Mutating a nanobody against a bacterial ABM domain protein

The target is a bacterial ABM domain-containing protein, and the sequence used here may be a single domain of it.

Target sequence: MFLVIWKFEINEKLQKEFEELYGQNGKWVKLFKNDNSYIKTELIKDISQPNIYVTIDHWKSKSIYEKFLKESKVQFEIIDQEGEGLTKSEIKIGWFETLENI

The site spans helices and strands. It combines the target's hydrophobic Trp6, Trp28, Leu69, Phe76 and Trp95 with charged residues such as Lys70, Asp80 and Lys92. The binder is a nanobody that meets this surface mostly through CDR3, the third of its binding loops.

Starting nanobody: QVQLVESGGGLVQPGGSLRLSCAASGFTFSNRDMGWFRQDPGKEREFVAALEASNGNTAYADSVKGRFTISRDNAKNTLYLQMNNPKPEDTAVYYCARLFAFATGWEEEFFDYWGQGTQVTVSS

Predicted starting complex, target first:
Amino acid sequence: MFLVIWKFEINEKLQKEFEELYGQNGKWVKLFKNDNSYIKTELIKDISQPNIYVTIDHWKSKSIYEKFLKESKVQFEIIDQEGEGLTKSEIKIGWFETLENI
Amino acid sequence: QVQLVESGGGLVQPGGSLRLSCAASGFTFSNRDMGWFRQDPGKEREFVAALEASNGNTAYADSVKGRFTISRDNAKNTLYLQMNNPKPEDTAVYYCARLFAFATGWEEEFFDYWGQGTQVTVSS
């Protein structure tokens, strides 16, 4: 399984808008669901830092994610632009593979 | 406007050293993964080195590993390539490039902005 992990510091007044865009009914998840290899997105909030969010995007493989990214680059850019004002910072923590049987 | 401006190229002797700089503007430099590519006339552009913004992890082409070091100074919005022990085959135009935010690898097609390049010539 392939994971992409992002960390966000949001504009505190725009918490609802951020959660709507990045949540299960938001445009990011709707875009990702166009590919059968998308598994899920977890949107989680730091308990100690209420303006800090993390997303964990689950895909079947890195190569499938990269193919989807190439095919959907414009849509990624459009949604990224819609969210630009909602956050003070966006940091890609990284991309990861799960370790099978460990 | 996103701009990447390379500098520090020139003539260097084998076994010497050279440091390339890439001044970045028009975006939050500290948040973006960056890389160096190089190209000889008539050849395809080849990957040299990359640096992840969030964790400082680096990647290098096998041909430069152990000799070149990529680094950044976020306070100066500048990416560096330290070229130690250069060889004649390192002669090329060197390009600074910014990775598309959602990319997960160092494929050339995933870099969205490129500098003009700076010539490095290693005397034979």

All structures and outcomes here are computed, and none has been confirmed by experiment. Residues are numbered sequentially along each chain, not by an antibody scheme. Each candidate is made from the baseline, the best design so far, and compared with it.

1. Gly105Tyr, in CDR3, weakens predicted binding. The glycine only grazes target Lys62, Glu66 and Trp95, and with tyrosine the nanobody cannot be placed reliably. The loop may lack room for a ring here, or may need a backbone shape that glycine adopts more easily.

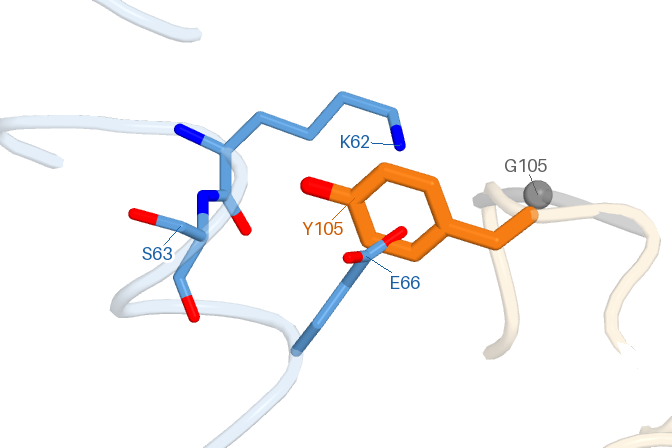
Gly105Tyr laid onto the baseline pose, with the old residue in gray, the new one in orange and target Lys62, Ser63 and Glu66 in blue. Here and below, any dashes link polar atoms that lie close in one sampled model; the description keeps to bonds found in a majority of the models.

2. With Phe110Asp, in CDR3, predicted binding is weaker. The phenylalanine rests against target Glu66, Leu69 and Lys70, whereas aspartate finds no lasting partner and the pose shifts. A short, charged side chain is probably a poor cover for the leucine, and Glu66 may repel it.

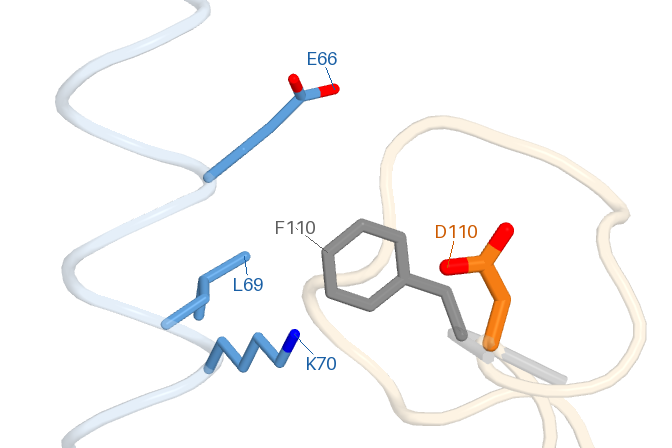
Phe110Asp beside target Glu66, Leu69 and Lys70.

3. Asn31Ser, in CDR1, leaves predicted binding about the same. Asparagine merely brushes target Glu90 and Ile91, and serine makes no consistent contact, so there seems to be little to lose in this pose. The starting design remains the baseline.

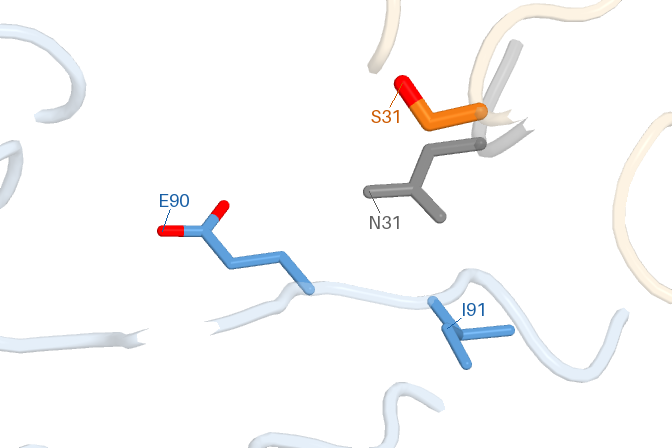
Asn31Ser near target Glu90 and Ile91.

4. Leu99Ala, in CDR3, gives weaker predicted binding. Neither residue holds a contact with the target, so direct interactions do not explain the result. Elsewhere, binder Ala101 loses its backbone hydrogen bond to target Lys92 and binder Thr104 leaves target Phe2, suggesting that the leucine helps shape the loop.

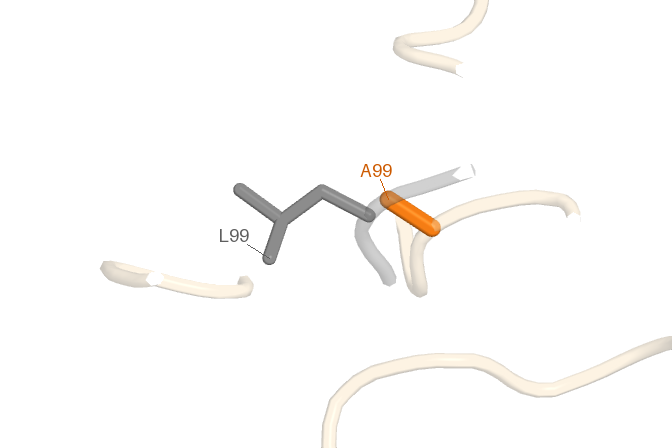
Leu99Ala, with no target residue close enough to draw.

5. Predicted binding is much weaker after Phe102Ile, in CDR3. The phenylalanine sits among target Trp6, Trp28, Leu69, Phe76 and Asp80, and its backbone hydrogen-bonds to target Tyr65. Isoleucine yields no dependable pose. Although also hydrophobic, its shorter, branched side chain probably cannot replace a flat ring in this aromatic pocket.

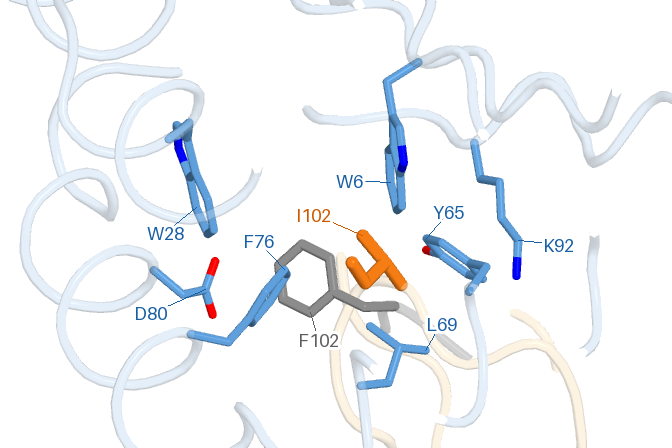
Phe102Ile among target Trp6, Trp28, Tyr65, Leu69 and Phe76.

6. Asn31Val in CDR1 and Phe102Asn in CDR3 together make predicted binding much weaker. The complex is too uncertain for new contacts to be read. Replacing the pocket's ring with a small polar amide is a plausible cause, but the valine's share cannot be separated.

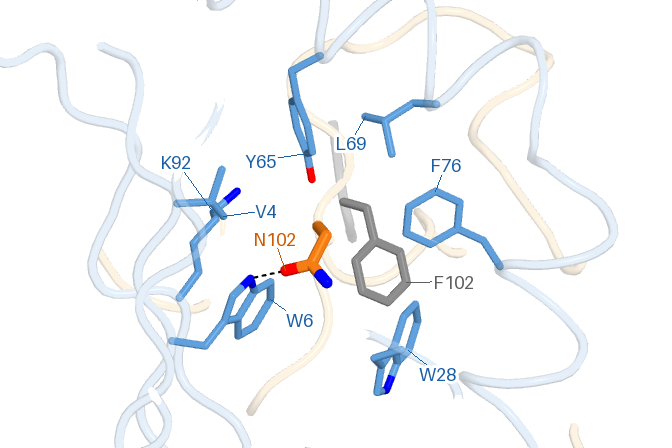
Phe102Asn among target Trp6, Trp28, Tyr65, Leu69 and Phe76.

7. Phe100Met, in CDR3, strengthens predicted binding. Methionine keeps the ring's contacts with target Leu69 and Lys73 and exchanges Glu77 for Phe76, so its flexible chain may fit this hydrophobic patch better. The pose also shifts: binder Thr28 gains hydrogen bonds to target Glu84, while binder Ser54 and Ala101 lose theirs to target Lys92. The gain may owe something to this wider rearrangement. Met100 is carried forward.

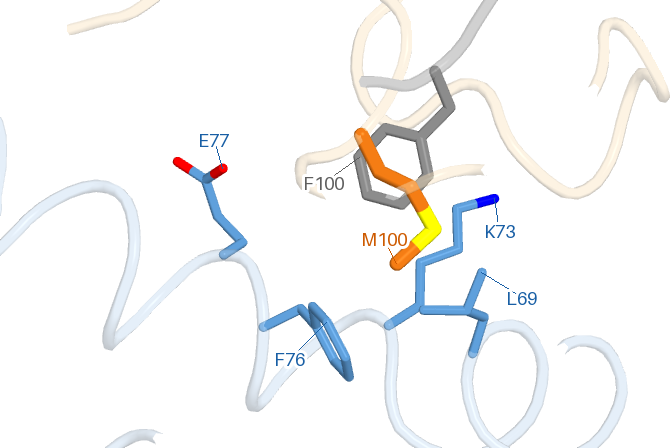
Phe100Met beside target Leu69, Lys73, Phe76 and Glu77.

8. Pairing Ala101Met with Phe102Ile, in CDR3, leaves predicted binding much weaker. Position 101 trades target Asp80 for Trp6 and Glu90. Isoleucine at 102 still touches target Trp6 and Phe76 and now lies against Tyr65 and Leu69, but loses Trp28. The result agrees with candidate 5, where isoleucine alone is costly, though methionine may contribute.

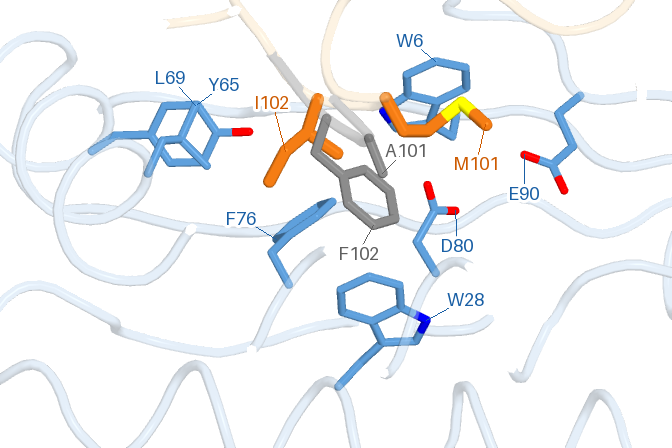
Ala101Met and Phe102Ile with target Trp6, Trp28, Phe76, Asp80 and Glu90.

9. With Phe27His, in CDR1, predicted binding is stronger. Phenylalanine hardly reaches target Glu84, whereas histidine settles against it, and a polar ring plausibly suits that acidic neighbor better. Binder Arg32 also gains contact with target Trp6 and a salt bridge to Glu90, although binder Thr28 loses its hydrogen bonds to target Glu84. His27 joins the baseline.

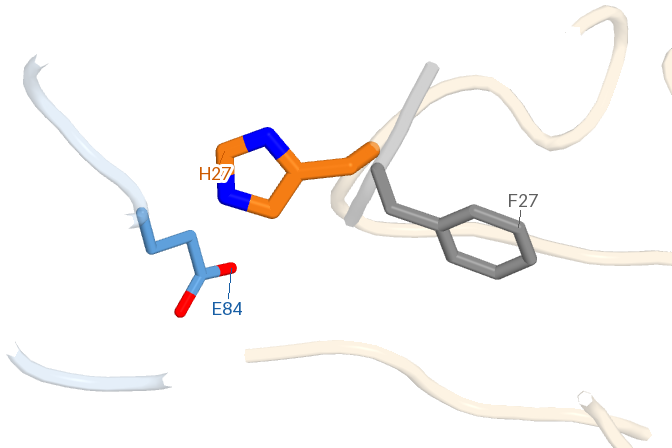
Phe27His beside target Glu84, with the earlier binder laid onto the new pose.

10. Phe102Tyr, in CDR3, leaves predicted binding essentially unchanged. Both rings contact target Trp6, Trp28 and Phe32, with tyrosine touching Phe76 in place of Tyr22, and the backbone bond to target Tyr65 survives. The pocket appears to tolerate a hydroxyl without rewarding it, and Phe102 stays.

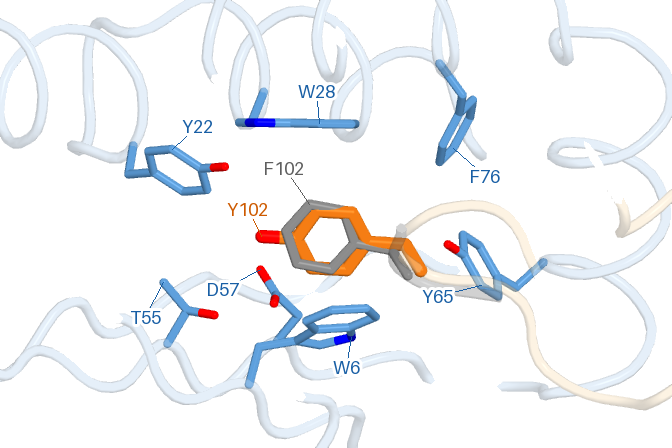
Phe102Tyr among target Trp6, Tyr22, Trp28, Tyr65 and Phe76.

11. Phe111Val, in CDR3, makes predicted binding much weaker. Either residue hydrogen-bonds through its backbone to target Lys73, so the direct contact offers no explanation. The ring may support the nanobody's own loop structure, which would fit the accompanying rearrangement of CDR1 contacts.

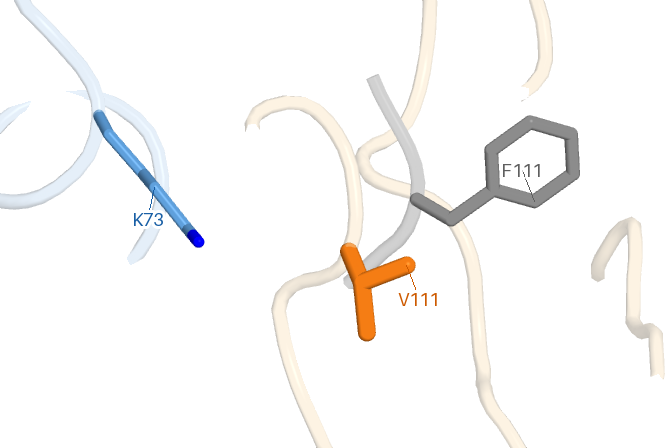
Phe111Val next to target Lys73.

12. Combining Phe111Glu and Tyr113Asn, in CDR3, greatly weakens predicted binding. In the baseline, Phe111 makes its backbone bond to target Lys73 and Tyr113 skims target Gln81; the candidate has no trustworthy pose. Losing both rings may unsettle the base of the loop, but neither mutation can be blamed alone.

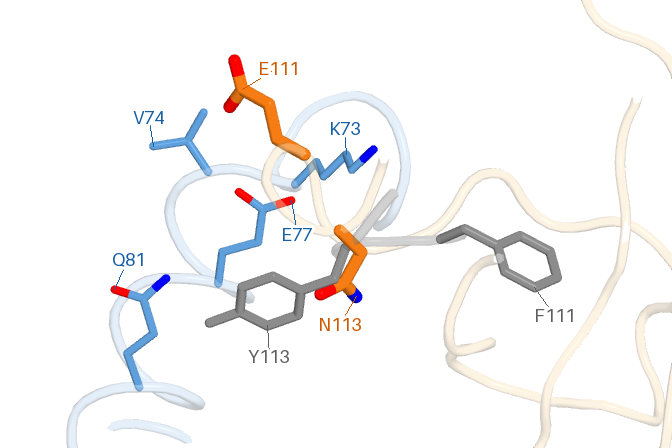
Phe111Glu and Tyr113Asn laid onto the baseline pose, near target Lys73, Val74, Glu77 and Gln81.

13. After Glu52Gly, in CDR2, predicted binding is much weaker. Glutamate forms a salt bridge with target Lys92, and glycine has no side chain to replace it. The lost charge pair is the simplest explanation, though added backbone flexibility could matter too. The baseline still carries just His27 and Met100 as changes.

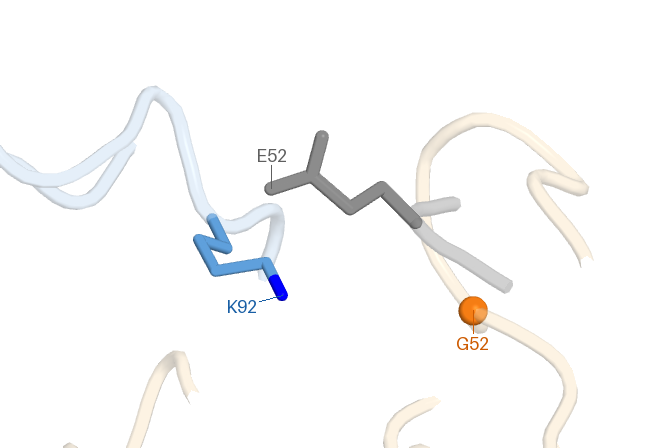
Glu52Gly next to target Lys92.

14. Ala101Lys and Thr104Asp, in CDR3, together give stronger predicted binding. Where alanine touches only target Trp28, lysine adds salt bridges to Asp80 and Glu90 and a hydrogen bond to Tyr22. Position 104 gives up target Phe2, Lys62, Tyr65 and Glu66 for a salt bridge to Lys92 and contact with Trp95, including a hydrogen bond to its backbone. Each new charge meets an opposite one, which probably explains the gain, though this candidate cannot divide the credit. Both mutations are kept. Binder Arg32 loses target Trp6 and Glu90 here, as it does in candidates 11 and 13, so those contacts appear dispensable.

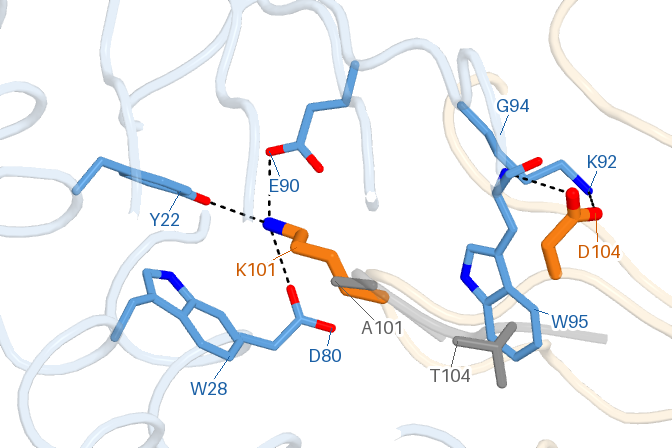
Ala101Lys and Thr104Asp with target Tyr22, Trp28, Asp80, Glu90, Lys92 and Trp95.

15. Lys101Tyr with Phe102Tyr, in CDR3, makes predicted binding much weaker. Tyrosine at 101 keeps a hydrogen bond to target Tyr22 and adds packing against Trp6 and Phe8, but forfeits the salt bridges to Asp80 and Glu90. Tyrosine at 102 retains the pocket contacts except target Phe8. The lost charge is a likely cause, although the two tyrosines may also fit poorly together.

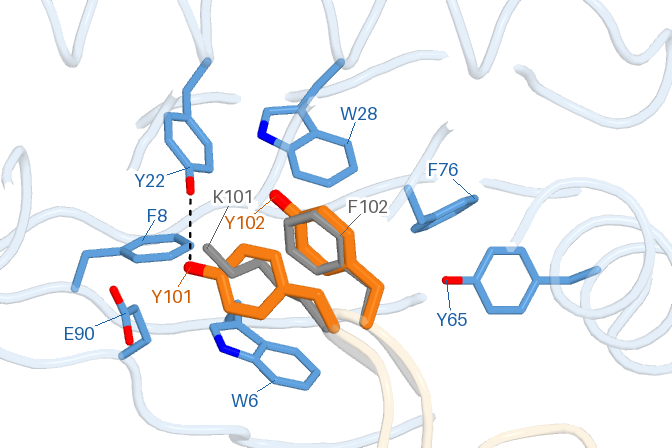
Lys101Tyr and Phe102Tyr among target Trp6, Phe8, Tyr22, Trp28 and Glu90.

16. Tyr113Trp, in CDR3, weakens predicted binding. Both side chains lie against target Glu77 and hydrogen-bond to it, leaving no clear local cause. Binder Asn31 loses its contacts with target Glu90, so the larger ring may disturb the fit at a distance.

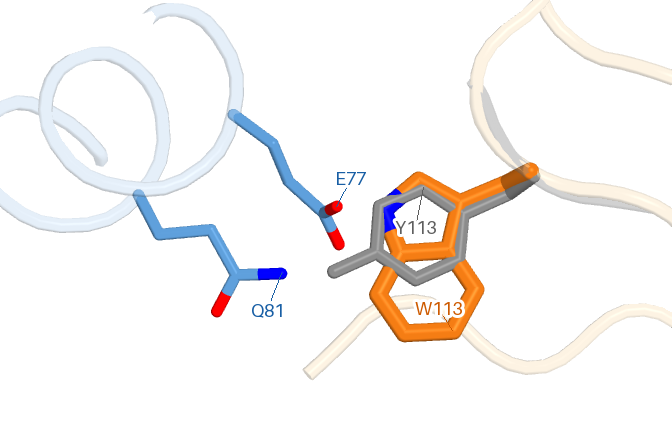
Tyr113Trp beside target Glu77 and Gln81.

17. With Lys101Pro and Phe102Tyr, in CDR3, predicted binding is weaker. Proline still touches target Trp28 and Asp80 but cannot supply lysine's salt bridges or its bond to target Tyr22. Tyrosine at 102 again misses target Phe8. Binder Arg32 picks up a salt bridge to target Glu90, which may partly offset the missing charge.

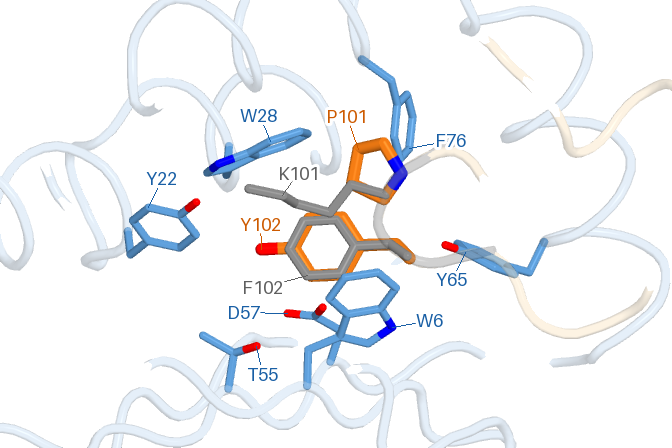
Lys101Pro and Phe102Tyr among target Trp6, Tyr22, Trp28, Tyr65 and Phe76.

18. Lys101Phe, in CDR3, gives weaker predicted binding. The ring spreads over target Trp6, Phe8, Tyr22, Trp28, Asp80 and Glu90, yet makes none of lysine's polar bonds. This single mutation isolates position 101 and suggests that matching the nearby acids is worth more than extra packing. Lys101 stays.

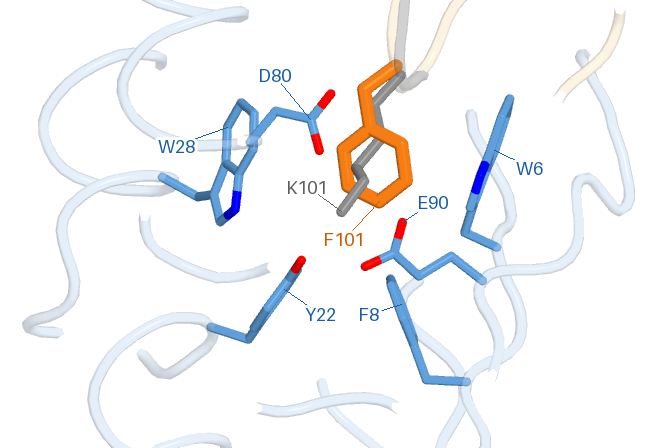
Lys101Phe among target Trp6, Phe8, Tyr22, Trp28, Asp80 and Glu90.

The best design is candidate 14, which carries Phe27His, Phe100Met, Ala101Lys and Thr104Asp. Its predicted binding is much stronger than that of the starting nanobody, and its interface is modelled with confidence.

Final nanobody: QVQLVESGGGLVQPGGSLRLSCAASGHTFSNRDMGWFRQDPGKEREFVAALEASNGNTAYADSVKGRFTISRDNAKNTLYLQMNNPKPEDTAVYYCARLMKFADGWEEEFFDYWGQGTQVTVSS

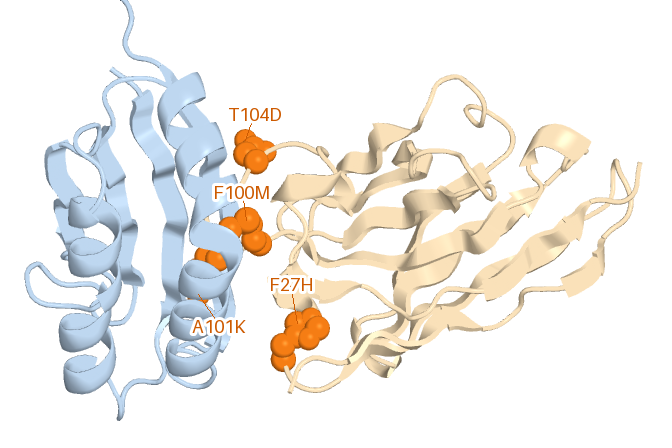
The final complex, with the target in pale blue, the binder in pale orange and the side chains that differ from the start as orange spheres.

Against this target, the predictions favor an aromatic anchor surrounded by matched charges. Binder position 102 calls for a ring in the pocket formed by target Trp6, Trp28, Phe32 and Phe76; phenylalanine serves, and tyrosine alone brings no gain. Methionine at 100 and phenylalanine at 110 cover the helical surface around target Leu69. The preferred charges are lysine at 101, between target Asp80 and Glu90, and acids at 33, 52 and 104, around target Lys92, although Asp33 is never varied and Asp104 is introduced only alongside Lys101. At binder position 27, histidine is favored over phenylalanine beside target Glu84.

The predictions argue against removing the ring at 102, trading the charge at 101 for aromatic bulk, stripping the acid from 52 or placing one at 110. They also favor keeping binder Leu99, Gly105, Phe111 and Tyr113, where substitutions weaken predicted binding even though direct contacts give little warning.